Engineer: The target is GlcG from Pseudomonadales, possibly just one domain of it: MHNRPVLDGNDIDQMLNAATREALANGWAVSVALVDEGGHLLAFRRLPGASPSSARIAIDKARSAALTRRPTRFFADMLAAGELGAGSLHGVIPMGGGLPVLHGEHALGGIAASGVKSEFDVLIAAAGLAALSLEQFP

The starting binder is a nanobody, numbered sequentially along its chain: QVQLQESGGGLVQPGGSLRLSCAASGDQKRQRLAGWYRQSPGKQRELVATIEMAKEIWHVYSVKGRFTISRENAKNAWYLQMNSLKPEDTGVYYCHALRAGFARSWGQGTQVTVSS

This is the structural model for those sequences.
Amino acid sequence: MHNRPVLDGNDIDQMLNAATREALANGWAVSVALVDEGGHLLAFRRLPGASPSSARIAIDKARSAALTRRPTRFFADMLAAGELGAGSLHGVIPMGGGLPVLHGEHALGGIAASGVKSEFDVLIAAAGLAALSLEQFP
Amino acid sequence: QVQLQESGGGLVQPGGSLRLSCAASGDQKRQRLAGWYRQSPGKQRELVATIEMAKEIWHVYSVKGRFTISRENAKNAWYLQMNSLKPEDTGVYYCHALRAGFARSWGQGTQVTVSS
């Protein structure tokens, strides 16, 4: 058995608040989700005006990023290149907006937004990720 | 690390134009999205424009039709052309990039002032 880093309550609050500030500053009505390394929900916020469907999609994007340790955009790019099997991967969301939370070799979880264009969803997630000083490149 | 340097800000009269430039150094091949944010007095920083950097066919977004973003991959640079400037466009403009791991990089900011 060995120890590994995990997100604590302060980390979770900082990430969720930073993602929320990014969305509000730009007038983007989204849901934001943060999950642990197993893809289980740690925090969630649905901003006023975000569609009900954005809630589940944000959670699923965050889980997809946590479990695959890849941005959800990676799988969207596979579909765009004609690799249609990406749409059938269980638990994978082939839509941009989800990012893995990495620190060195460790996967700590995933963060995602949903409710606007995927280019903006990913900016929201990146703002949450930037709230922590993580080593994002192994 | 990636370092970003902006230029091209300044004072301009309403209706005028400015062209902002951003040059990146360091791990240049890893940028996926580049763009510009602005911070108006008393407000939080907001997205102005973004462009895909790593693809041959790229998508752009600009918040205002008066602003156009472009890139010059040979120089690892991107640009914001701002036309028909209004006093409400006054603020500090920051170039911005997301790398392959989606780490954010920021420039130091360049002041744009639109007044008579």

Where does it sit?

Analyst: Against the target's helices around E22, R73 and E119 to A130, and a strand bearing L99 and P100. The structures and the changes in binding are all predictions, with nothing measured.

Engineer: Does F102V, in CDR3, improve on the starting design?

Analyst: No, predicted binding declines. The phenylalanine lies against the target's P71, L99 and V122. Valine keeps L99 and reaches P100 and L129 instead, while the binder's L98 loses the target's L123. The smaller, branched side chain may seat the loop less well.

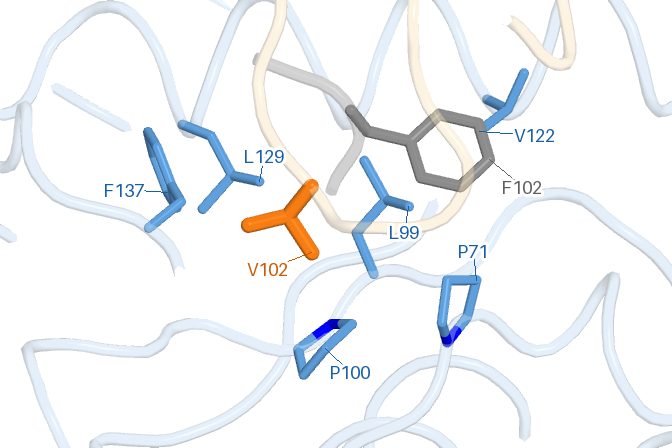
F102V near the target's P71, L99 and V122, with the old side chain gray, the new one orange and target residues blue. Only one of the repeated predictions is pictured each time, with dashes for its possible hydrogen bonds; only those that persist from model to model count as bonds in the text.

Engineer: True or false: A103R boosts affinity.

Analyst: True, predicted affinity goes up. This CDR3 alanine has no steady contact, whereas arginine reaches the target's Q136, probably thanks to its length. This mutant becomes the incumbent, the best design so far.

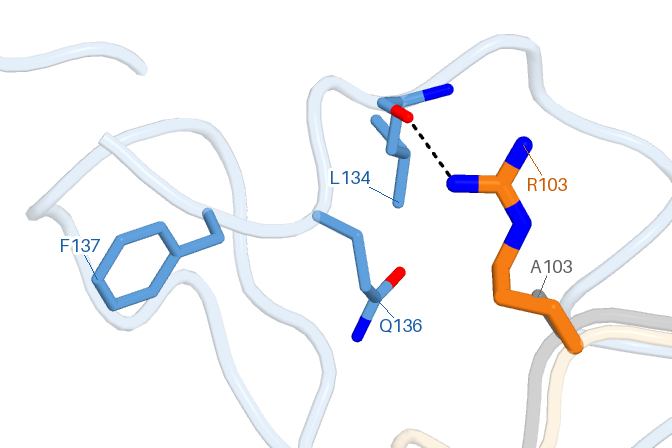
A103R with the target's L134, Q136 and F137.

Engineer: Does the F102H mutant hold on as well as the incumbent?

Analyst: No, it is predicted to hold far less well. The model cannot place it reliably, so there are no new contacts to read. A polar ring may be a poor match for the target's nonpolar P71, L99 and V122.

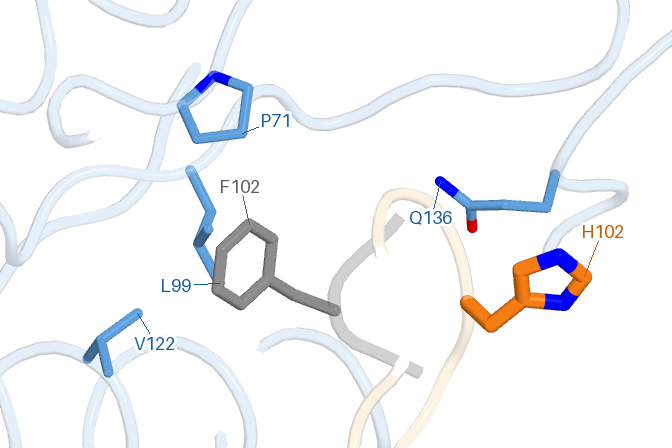
F102H laid onto the earlier design's pose, near the target's P71, L99 and V122.

Engineer: Does L98F improve binding?

Analyst: No, computed binding declines sharply. The CDR3 leucine rests against the target's L123 and A126, and the mutant has no dependable pose. I suspect a rigid ring is too bulky against that helix.

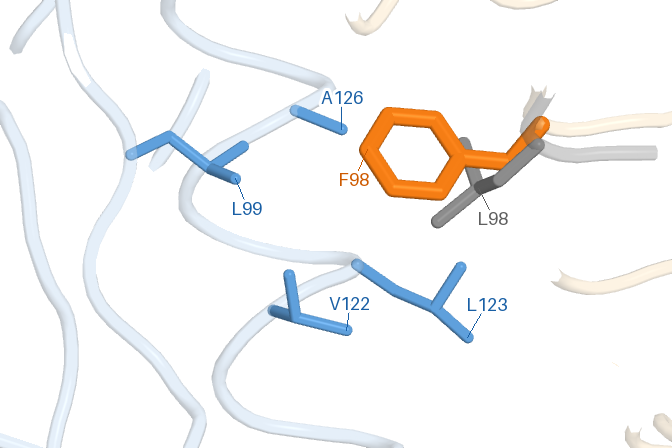
L98F with the target's V122, L123 and A126.

Engineer: True or false: R103T raises affinity.

Analyst: False, expected affinity goes down. Threonine only grazes the target's Q136, where arginine lies against it. Like alanine, it seems too short.

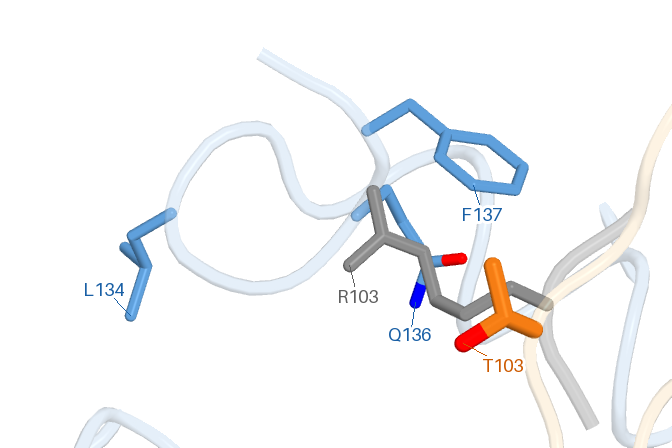
R103T beside the target's Q136 and F137.

Engineer: Does E52S, in CDR2, hold on as well?

Analyst: No, its predicted hold is far weaker. The glutamate forms a salt bridge with the target's R73, despite lying near the like-charged E119. Serine makes no steady contact. Elsewhere, the binder's L47, Y61 and L98 each lose a contact, W58 meets the target's F120, and E56 approaches the target's E119. The bridge may help position the whole binder.

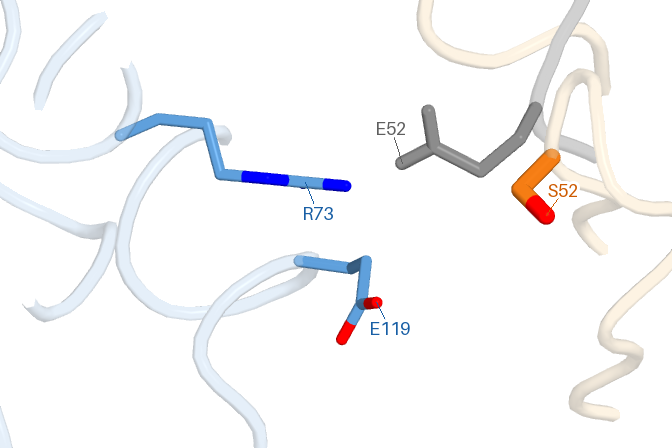
E52S with the target's R73 and E119.

Engineer: Is binding better with R104F, in CDR3?

Analyst: No, modelled binding falls steeply. Phenylalanine keeps contact with the target's A126 and A127 and adds L123, but gives up arginine's salt bridge to E22. The binder's L98 also loses L123, so the ring may displace a neighbour as well as remove a charge pair.

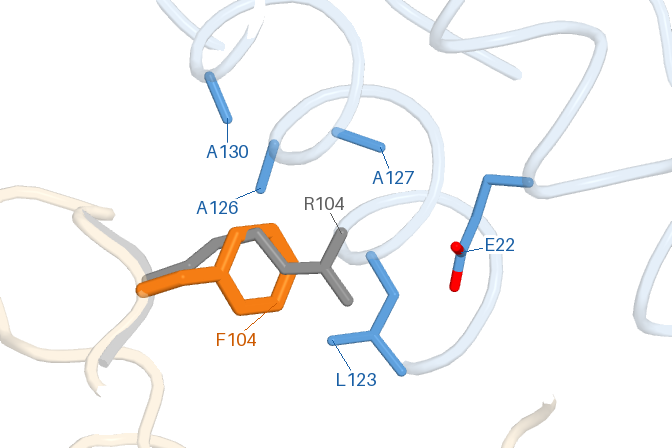
R104F with the target's E22, L123, A126 and A127.

Engineer: True or false: L33P, in CDR1, boosts affinity.

Analyst: False, predicted affinity drops a long way. Leucine sits against the target's E119 and L123, and the mutant cannot be placed with confidence. Proline probably sacrifices that packing and may distort the backbone.

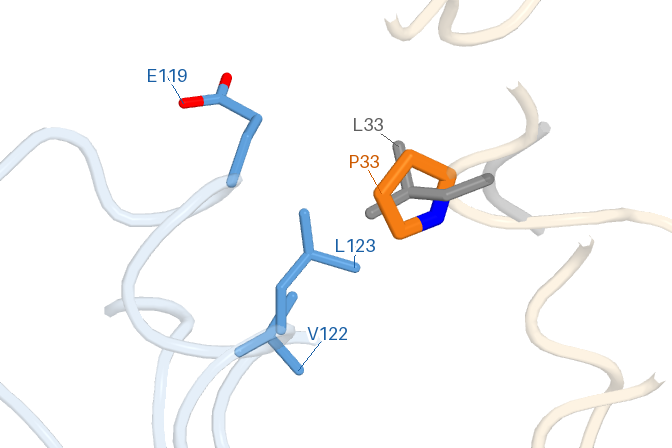
L33P with the target's E119, V122 and L123.

Engineer: Does F102G hold on as well as the incumbent?

Analyst: Yes, and the prediction is even better, making it the new incumbent. Glycine only brushes the target's L99, A126 and L129, and the binder's L98 shifts from L123 and A126 to V122. Those contacts don't explain the gain. Since valine and histidine both fare worse than phenylalanine, smaller size alone is no answer, but glycine's backbone freedom may let the loop settle.

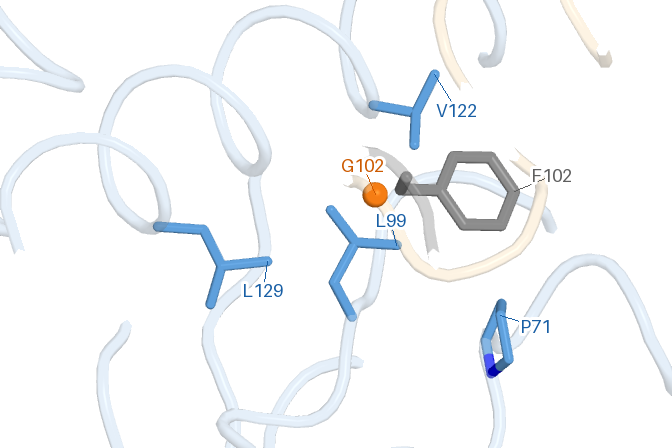
F102G with the target's P71, L99, V122 and L129.

Engineer: Does E52G improve binding?

Analyst: No, predicted binding declines sharply, leaving no trustworthy pose. Like serine, glycine cannot form the salt bridge to the target's R73, which strengthens the case for an acid here.

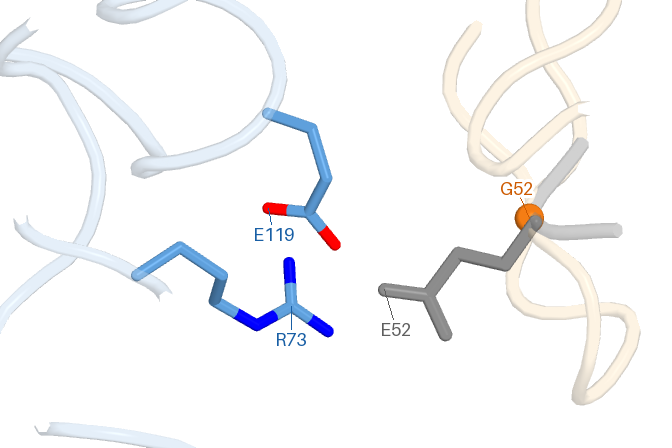
E52G laid onto the earlier design's pose, near the target's R73 and E119.

Engineer: True or false: G101Y, in CDR3, lifts affinity.

Analyst: True, computed affinity goes up, and this mutant takes over as incumbent. Glycine merely skims the target's P71, L99 and L129. Tyrosine settles against the target's R70, P71, P100 and L102. Aromatic rings pair well with prolines, so it likely covers a patch that glycine leaves exposed.

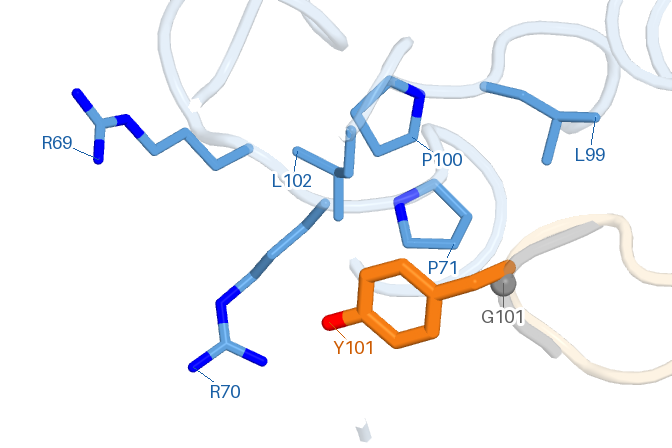
G101Y with the target's R70, P71, P100 and L102.

Engineer: Does Y101W hold on as well?

Analyst: Yes, about as well in the prediction, so tyrosine stays. Tryptophan keeps the same partners and adds the target's R69, while the binder's Y37 gains packing against the target's E22. Either ring seems to cover the part that matters.

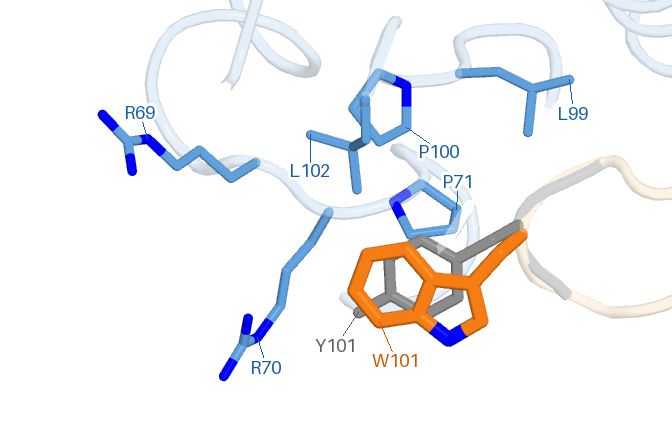
Y101W with the target's R69, R70, P71, P100 and L102.

Engineer: Is binding improved by L33R?

Analyst: No, expected binding is far worse, with no reliable pose. Arginine might seem a partner for the target's E119, but leucine also lies against L123. Together with the proline result, this suggests the spot needs leucine's nonpolar fit.

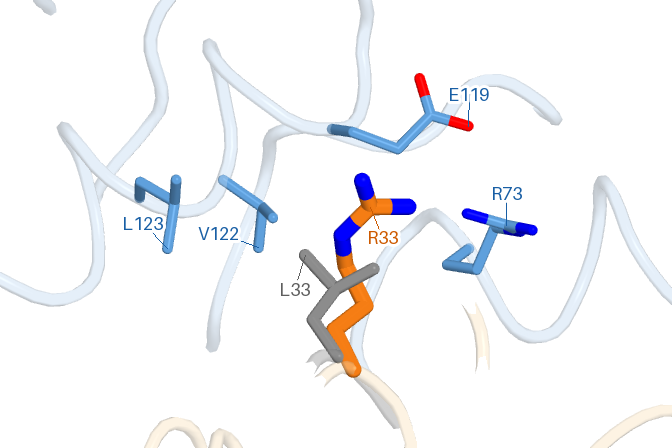
L33R laid onto the earlier design's pose, near the target's R73, E119 and L123.

Engineer: True or false: R32D, in CDR1, boosts affinity.

Analyst: False, predicted affinity stays about level. Arginine pairs with the target's D77 but sits near the like-charged R73. Aspartate pairs with R73 instead, apparently an even trade.

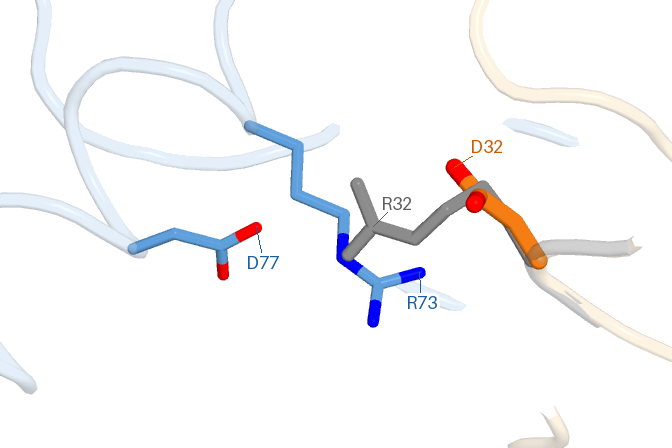
R32D with the target's R73 and D77.

Engineer: Does R32E hold on as well as the incumbent?

Analyst: Yes, its modelled hold is much the same. Glutamate also exchanges the bridge to the target's D77 for one to R73, and lies along that side chain too. With both charges on offer, the site seems to accept either sign. R32 stays.

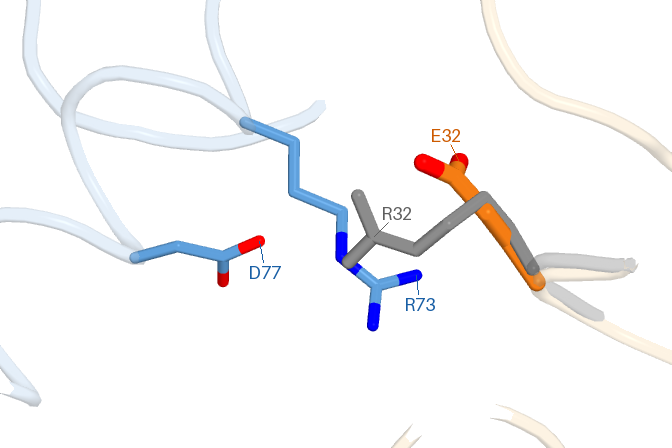
R32E with the target's R73 and D77.

Engineer: Does R103L improve binding?

Analyst: No, predicted binding is on a par, so arginine stays. Leucine loses the hydrogen bond arginine now makes to the target's Q136 but still rests against it, and the binder's Y37 gains packing against the target's E22. Given alanine and threonine, reach appears to matter more than charge.

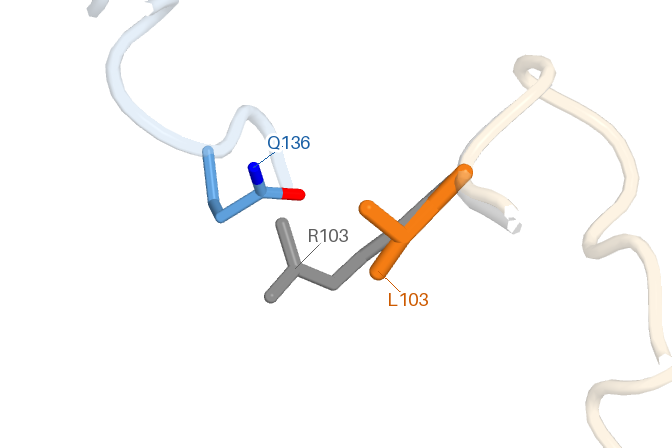
R103L with the target's Q136.

Engineer: Which design comes out best overall?

Analyst: The one carrying G101Y/F102G/A103R, predicted to bind far better than the start, with a confidently modelled interface: QVQLQESGGGLVQPGGSLRLSCAASGDQKRQRLAGWYRQSPGKQRELVATIEMAKEIWHVYSVKGRFTISRENAKNAWYLQMNSLKPEDTGVYYCHALRAYGRRSWGQGTQVTVSS

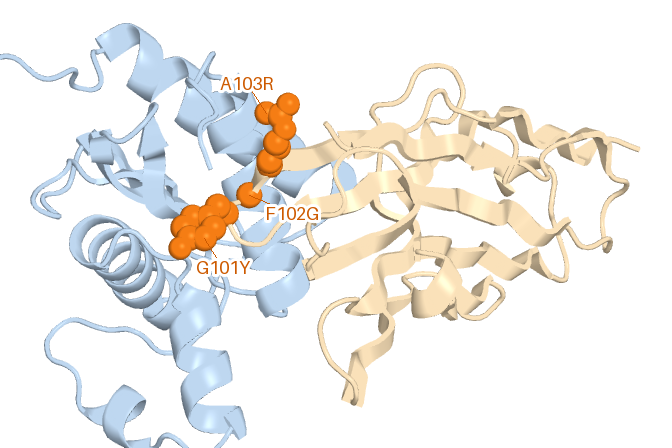
The whole final complex, target pale blue and binder pale orange, with side chains that differ from the start as orange spheres.

Engineer: What does this target want from a binder?

Analyst: In CDR3, the predictions favor a large aromatic at 101 against the target's P71 and P100, glycine at 102, and a side chain at 103 long enough to lie against Q136. They favor the binder's L33 and L98 on the target's helix around V122 and L123, and E52 paired with the target's R73. Arginine is preferred to phenylalanine at 104, though in the final model it rests on the target's A126 and A127 without the bridge to E22. Position 32 takes either charge.

The binder's Y37, L47, K55 and Y61 also contribute contacts, chiefly to the target's E22, N26, D77 and F120, but no swap tests them. The predictions argue against removing the acid at 52, proline or arginine at 33, phenylalanine at 98, valine or histidine at 102, and short side chains at 103.